# Fitting an antibody to a rhodanese domain

How do you grip a surface that mixes acids, bases and grease? That was the problem posed by this site on a rhodanese domain-containing protein from the bacterial candidate phyla. The target offered acidic E23, E25, E26, D91 and E95, basic K65 and R68, and hydrophobic M41, F45 and I71. Burying any of those charges without a partner could cost more than the contact returned.

The target sequence: MKPKDLKSKITNKEEFILLDVREREEFEPENTIPGAQNMPMGKVFLEAAKGNLPKDKKIITICKKGGRCEIVARELEKKGYDIEHLEGGIDAWKEEAS

The starting antibody Fv: VH: EVQLQESGAELMKPGASVKISCKATGYTFTEADMEWIKQRPGHSLEWIGEIRIRSGKTYYNEKVKGKVTFTADASSNTAYMQLSSLTSEDSAVYYCARNYSDDIYWGQGTTLTVSS VL: DIELTQSPATLSVTPGDSVSLSCRASQSIGMNVHWYQQKSHESPRLLIKYAFALVSGIPSRFSGSGSGTDFTLSINSVETEDFGVYFCQQVFRDPSTFGGGTKLDIK

In silico complex, binder last:
Amino acid sequence: MKPKDLKSKITNKEEFILLDVREREEFEPENTIPGAQNMPMGKVFLEAAKGNLPKDKKIITICKKGGRCEIVARELEKKGYDIEHLEGGIDAWKEEAS
Amino acid sequence: EVQLQESGAELMKPGASVKISCKATGYTFTEADMEWIKQRPGHSLEWIGEIRIRSGKTYYNEKVKGKVTFTADASSNTAYMQLSSLTSEDSAVYYCARNYSDDIYWGQGTTLTVSS
Amino acid sequence: DIELTQSPATLSVTPGDSVSLSCRASQSIGMNVHWYQQKSHESPRLLIKYAFALVSGIPSRFSGSGSGTDFTLSINSVETEDFGVYFCQQVFRDPSTFGGGTKLDIK
């Protein structure tokens, strides 16, 4: 999805899980999208294999430029997750006008 | 189809400045970032930095401390790298690389030779 | 800066052989490694993103694996167009850094 689409979902208070798949060292409360949980890409794959990620909720993945989160979304979609990535990542989000 | 066309080879004297261009076609220029990479003969590739085209914000490798300046002109779809105070250490091939969501496409390179 | 060490420096093979190229990071970088191919007088071409993700248009004989400090690029049944130099790049911390390369030569 594009940054505009995610802004609309947040404004409309839609229910979804927001996963920041950057490494822990990259994650700061000020440097992410409000409501995001940090789960590095490698850990997302491990938790999915353990069955610890919900398949009954929409998951939106974010990262810095959109590459990592796209990879996570594509791989988990193959496993039946309702999952989508933020195109252009946090960098594009920050450049989107309100 | 993405294409990055860099400016032609440059032969420069020590102490001069040079501006290398990278003209982009085949994508929306302002939706991607431009990275710059140096390759000297007998050395590994060296990341110089990036410019976020939409915002104009720049990030430089600390090792290039004031040697390099990135600019971009959205009206001509062209990114620029200026190198100042040239020395023989600046002789290398310089690549621009478009980064769109970690899909990275490289230009053909610009050879810079600095000799007296 | 994070140092990447590639080995071997040169690997001589016959078309049809399968090979593995190593990239080792000086500290843990998660999965934050890209792999490139550079042929003589050409620019680098991105093969693998984030240790394992094959780039669209790259032949499936290429694969990547690893996490932490040890990463591998594998080529199953090398073809004549595969000869050249292979680089790894860490994309974990600025400044991004590259390995010294592995030259894949025909035997």

Every structure and binding verdict here came from computation, with nothing measured. Numbering runs sequentially along each chain, not by an antibody convention. Each mutant was compared with the parent, meaning the best design up to that point.

## Heavy-chain R52K/S55L

For heavy-chain R52K/S55L, predicted affinity was similar to the parent's. In CDR-H2, lysine kept the arginine's salt bridge to target D91 and still lay near the like charges of K64 and K65. Leucine, like serine, only grazed target E95. With the chemistry so little altered, the parent stayed.

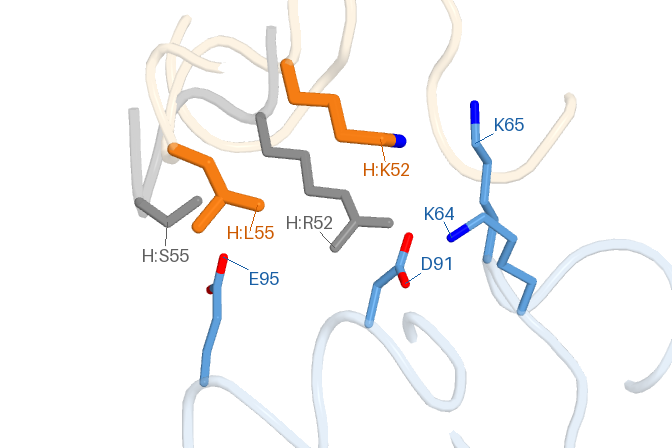
Heavy-chain R52K/S55L beside target K64, K65, D91 and E95, with old side chains gray, new ones orange and target residues blue. Throughout, dashed lines are the polar contacts of just the one model drawn; the discussion ignores those that don't recur across predictions.

## Heavy-chain R54K and light-chain N32R

When heavy-chain R54K and light-chain N32R went in, predicted affinity fell sharply. R54 had formed a salt bridge with target E95, and N32, in CDR-L1, a hydrogen bond with E23. The mutant could not be placed reliably, so its contacts were unknown. Perhaps the long new arginine was crowded or repelled by target R68, but either mutation could have been responsible.

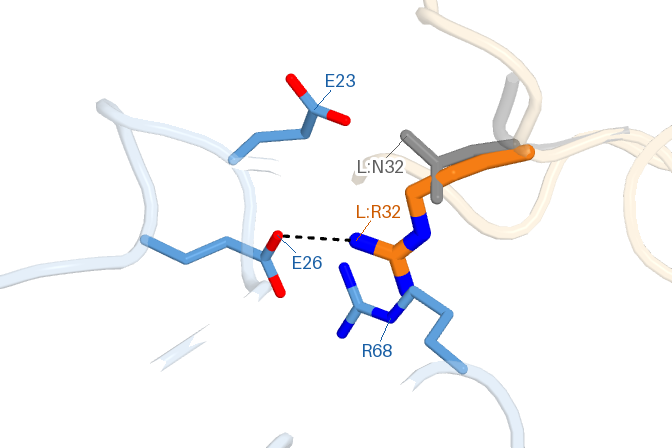
Light-chain N32R with target E23, E26 and R68.

## Light-chain N32Q/F52K

The light-chain N32Q/F52K mutant was predicted to bind less tightly than the parent. F52, in CDR-L2, had rested against target F45, I71 and E75. No trustworthy complex emerged, but lysine was plausibly a poor substitute on that largely greasy patch, even with E75 nearby. The longer glutamine may also have disturbed the bond to E23.

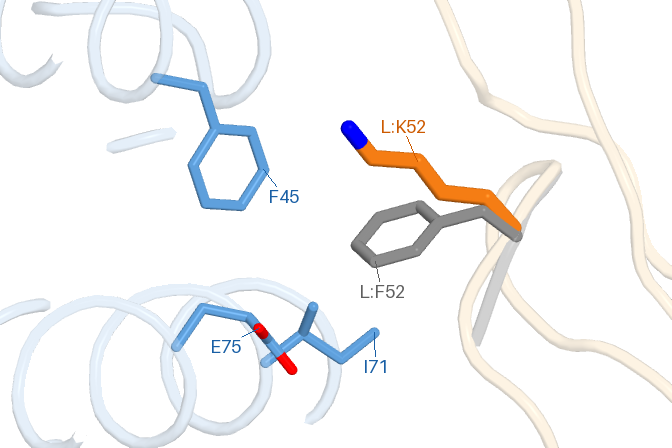
Light-chain F52K with target F45, I71 and E75.

## Heavy-chain R54I and light-chain F92W

With heavy-chain R54I and light-chain F92W, computed affinity was lower. Isoleucine could not reproduce the salt bridge to target E95, and tryptophan added bulk where F92, in CDR-L3, had met E23 and E25. The binding geometry was uncertain, leaving both explanations open.

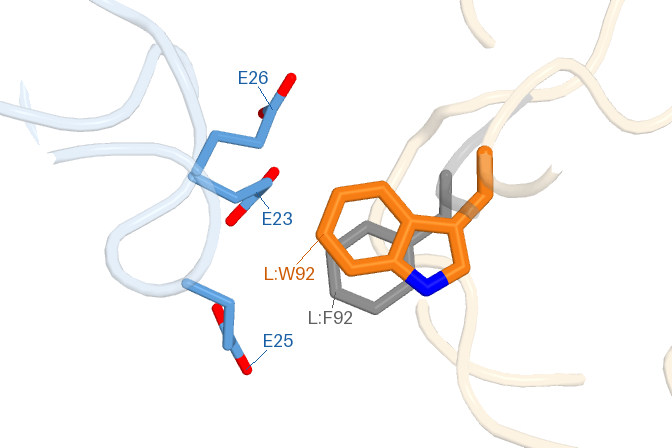
Light-chain F92W with target E23, E25 and E26.

## Heavy-chain D33N/E50L

Putting in heavy-chain D33N/E50L made predicted affinity drop steeply. These acids, in CDR-H1 and CDR-H2, had both formed salt bridges with target K65. The model found no dependable placement, but removing both probably left that lysine without a countercharge, outweighing any relief of repulsion between D33 and target D91.

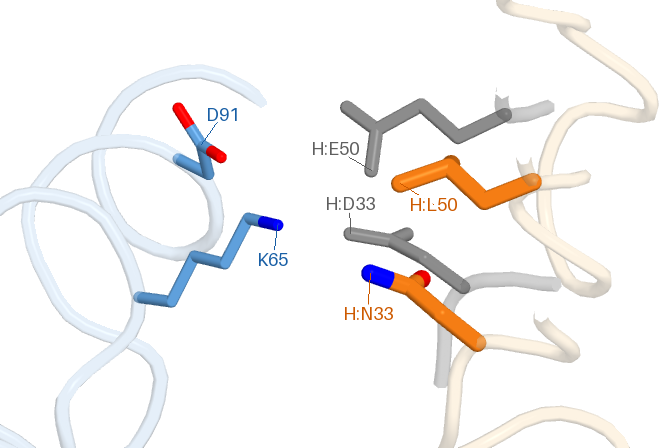
Heavy-chain D33N/E50L with target K65 and D91.

## Heavy-chain R52E and light-chain F52N

The mutant carrying heavy-chain R52E and light-chain F52N was expected to bind far less tightly. One mutation turned the partner of target D91 into a like charge. The other replaced the ring against target F45 and I71 with a small amide. Both looked costly, though no credible complex was available to confirm it.

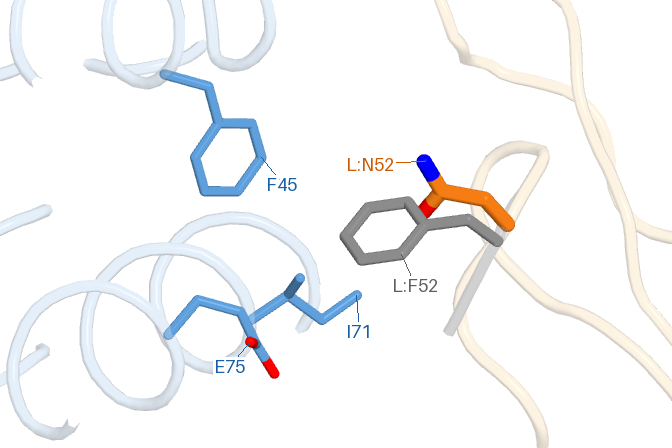
Light-chain F52N with target F45, I71 and E75.

## Light-chain F52N

For light-chain F52N alone, predicted affinity was plainly lower. Its placement was again unresolved, but the loss belonged to this one mutation, suggesting that target F45 and I71 needed hydrophobic cover. The steeper fall in the previous mutant implied that heavy-chain R52E had added its own penalty.

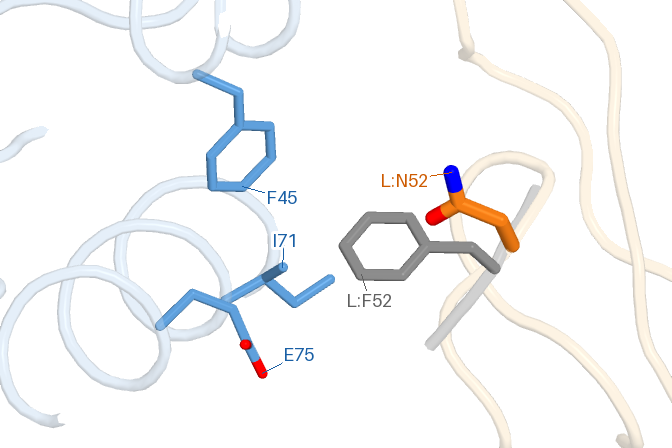
Light-chain F52N, on its own, with target F45, I71 and E75.

## Light-chain G30E/M31F

When light-chain G30E/M31F went in, modelled affinity fell a long way. G30 had just brushed target E23, while M31 lay against M41. A new acid beside E23 could have been repelled, and a rigid ring might not have fitted where flexible methionine did. With no reliable structure, these remained guesses, and the starting design was still the parent.

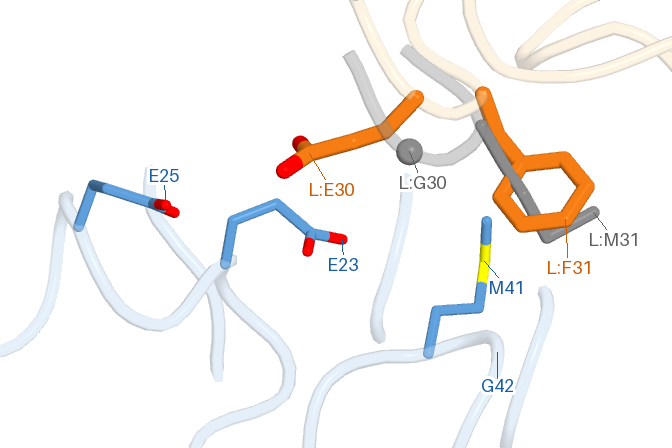
Light-chain G30E/M31F with target E23, E25, M41 and G42.

## Heavy-chain S55R/S101N

The heavy-chain S55R/S101N mutant was predicted to bind more tightly. Where serine had scarcely reached target E95, R55 lay against it and hydrogen-bonded to its backbone. In CDR-H3, position 101 traded a hydrogen bond to the backbone of target K65 for one to that of G88. Light-chain N32 also gained a bond to target R68.

There were costs: heavy-chain R54 lost its salt bridge to E95, light-chain F52 lost touch with E75, and heavy-chain D103 came near the like charge of target E70. The new hydrogen bonds presumably outweighed these, though neither mutation could claim sole credit. Both were carried forward.

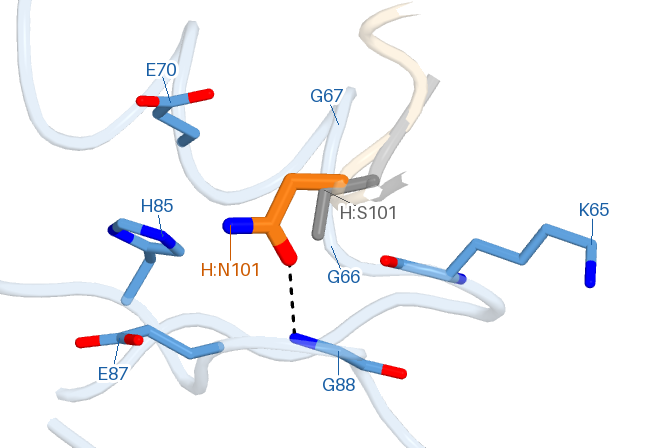
Heavy-chain S101N with target K65, G66, G67, E70, H85, E87 and G88.

## Light-chain G30S/F92P

For light-chain G30S/F92P, computed affinity was lower than the new parent's. Serine gained a hydrogen bond to target E23, but proline gave up the phenylalanine's contact with E23 and E26, and light-chain N32 lost its bond to R68. One added bond apparently could not repay those losses, and the pair was dropped.

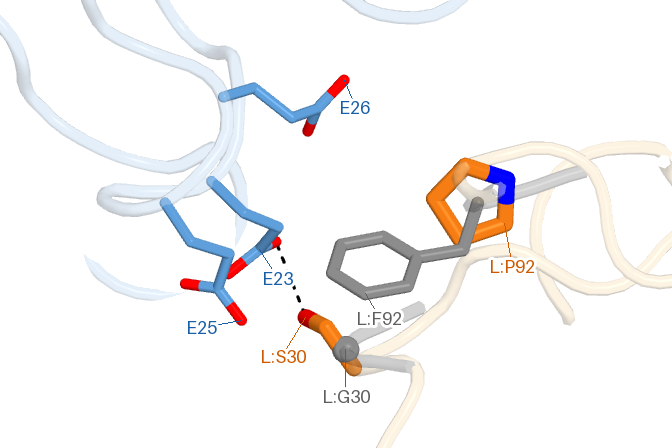
Light-chain G30S/F92P with target E23, E25 and E26.

## Heavy-chain T28I and light-chain F92L

When heavy-chain T28I and light-chain F92L went in, predicted affinity rose sharply. Position 28, in CDR-H1, made no lasting target contact before or after. Leucine kept the contacts with target E23 and E26, while its neighbor, light-chain R93, gained a salt bridge to E25. The smaller side chain may have let the loop settle closer, although an indirect effect of I28 could not be excluded. This mutant became the parent.

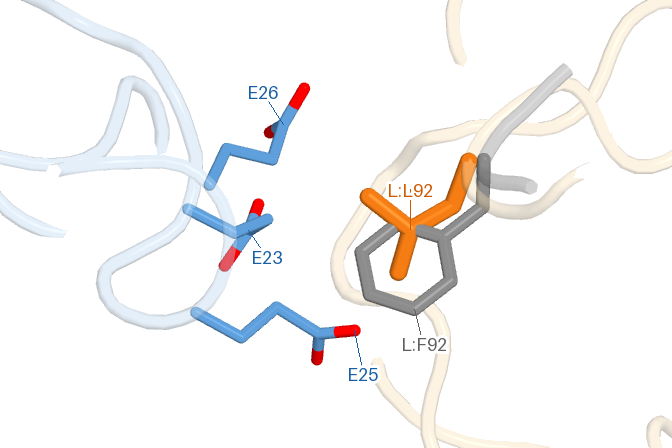
Light-chain F92L with target E23, E25 and E26.

## Light-chain Y50F

The light-chain Y50F mutant was predicted to bind more tightly than its parent. Both rings, in CDR-L2, nestled against target M41, G67, R68 and I71, so the contacts alone did not explain the gain. The tyrosine hydroxyl had shown no hydrogen bond to the target, and removing it may have spared the cost of burying a polar group. F50 was kept.

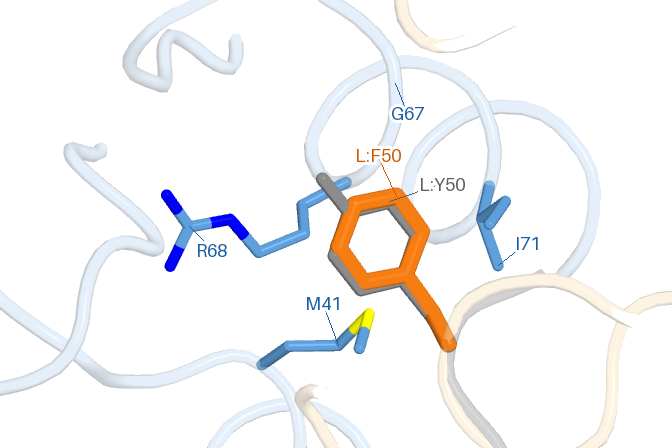
Light-chain Y50F with target M41, G67, R68 and I71.

## Light-chain F50L

For light-chain F50L, predicted affinity was much lower. Leucine still touched target R68 and I71 but no longer M41 or G67, although light-chain F52 picked up M41. Heavy-chain N101 and D102 lost their hydrogen bonds to the backbones of target G88 and G67, and light-chain R93 lost its bridge to E25. The ring seemed to seat the whole interface in a way that leucine could not, so F50 stayed.

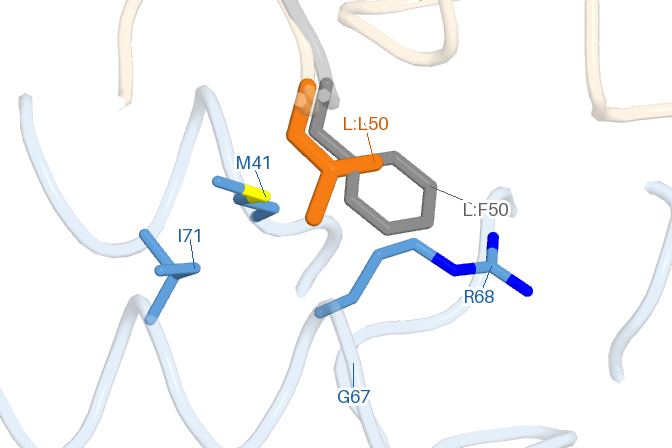
Light-chain F50L with target M41, G67, R68 and I71.

## Heavy-chain D33Y/R54P

When heavy-chain D33Y/R54P went in, predicted affinity held roughly steady. Tyrosine gave up the salt bridge to target K65 but lay along K65, D91 and E95, hydrogen-bonding to the last. Proline kept contact with E95.

Elsewhere, heavy-chain E31 paired with target K2 and heavy-chain Y100 bonded to E87. Against that, heavy-chain R52 lost a bridge to E95, and light-chain N32 and R93 lost their links to E23 and E25. The exchanges apparently cancelled, and the parent was retained.

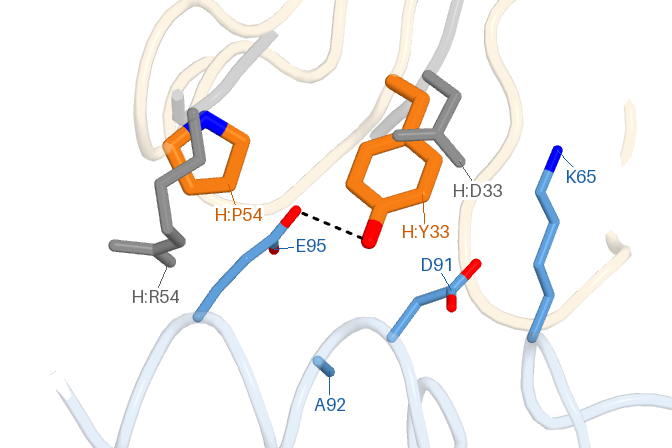
Heavy-chain D33Y/R54P with target K65, D91, A92 and E95.

## Heavy-chain R55N and light-chain L92F

The mutant with heavy-chain R55N and light-chain L92F was expected to bind far less tightly. Asparagine hydrogen-bonded to target E95 but lost the arginine's close packing and backbone bond, even as heavy-chain R54 regained its salt bridge there. Phenylalanine kept target E23 and E25 but lost E26, and light-chain R93 again let go of E25. This fitted a preference for R55 and L92 without separating their contributions.

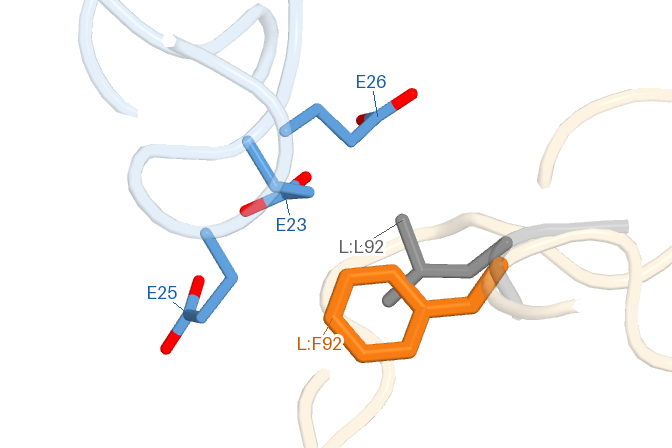
Light-chain L92F with target E23, E25 and E26.

## What this target wanted

The best design carried heavy-chain T28I/S55R/S101N and light-chain Y50F/F92L. It was predicted to bind far more tightly than the start, with a confidently modelled interface.

Its sequence: VH: EVQLQESGAELMKPGASVKISCKATGYIFTEADMEWIKQRPGHSLEWIGEIRIRRGKTYYNEKVKGKVTFTADASSNTAYMQLSSLTSEDSAVYYCARNYNDDIYWGQGTTLTVSS VL: DIELTQSPATLSVTPGDSVSLSCRASQSIGMNVHWYQQKSHESPRLLIKFAFALVSGIPSRFSGSGSGTDFTLSINSVETEDFGVYFCQQVLRDPSTFGGGTKLDIK

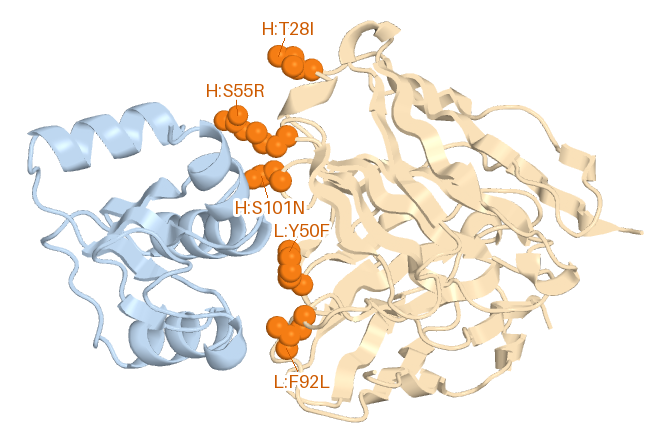
The final complex, with the target pale blue, the binder pale orange and side chains that differ from the start as orange spheres.

The predictions favored light-chain rings over the target's M41, F45 and I71, with light-chain M31 alongside. This was the clearest evidence, because single mutations supported it: phenylalanine beat both tyrosine and leucine at position 50, and beat asparagine at 52.

Around that patch, they favored matched polar partners. Heavy-chain D33 and E50 met target K65, a base at heavy-chain 52 met D91, and heavy-chain R55 reached E95. Heavy-chain N101 and D102 bonded to the target's glycine backbones. Light-chain N32 linked target E23 and R68, while light-chain L92 and R93 covered the acidic stretch from E23 to E26. These preferences were less certain, resting on paired mutations or contacts alone, and heavy-chain D33 and R54 could be replaced together at little predicted cost.

The predictions argued against a polar residue at light-chain 52, loss of the ring at light-chain 50, and an acid facing target D91. More tentatively, they disfavored removing both partners of K65, adding an acid beside E23, and placing either a bulky ring or proline at light-chain 92.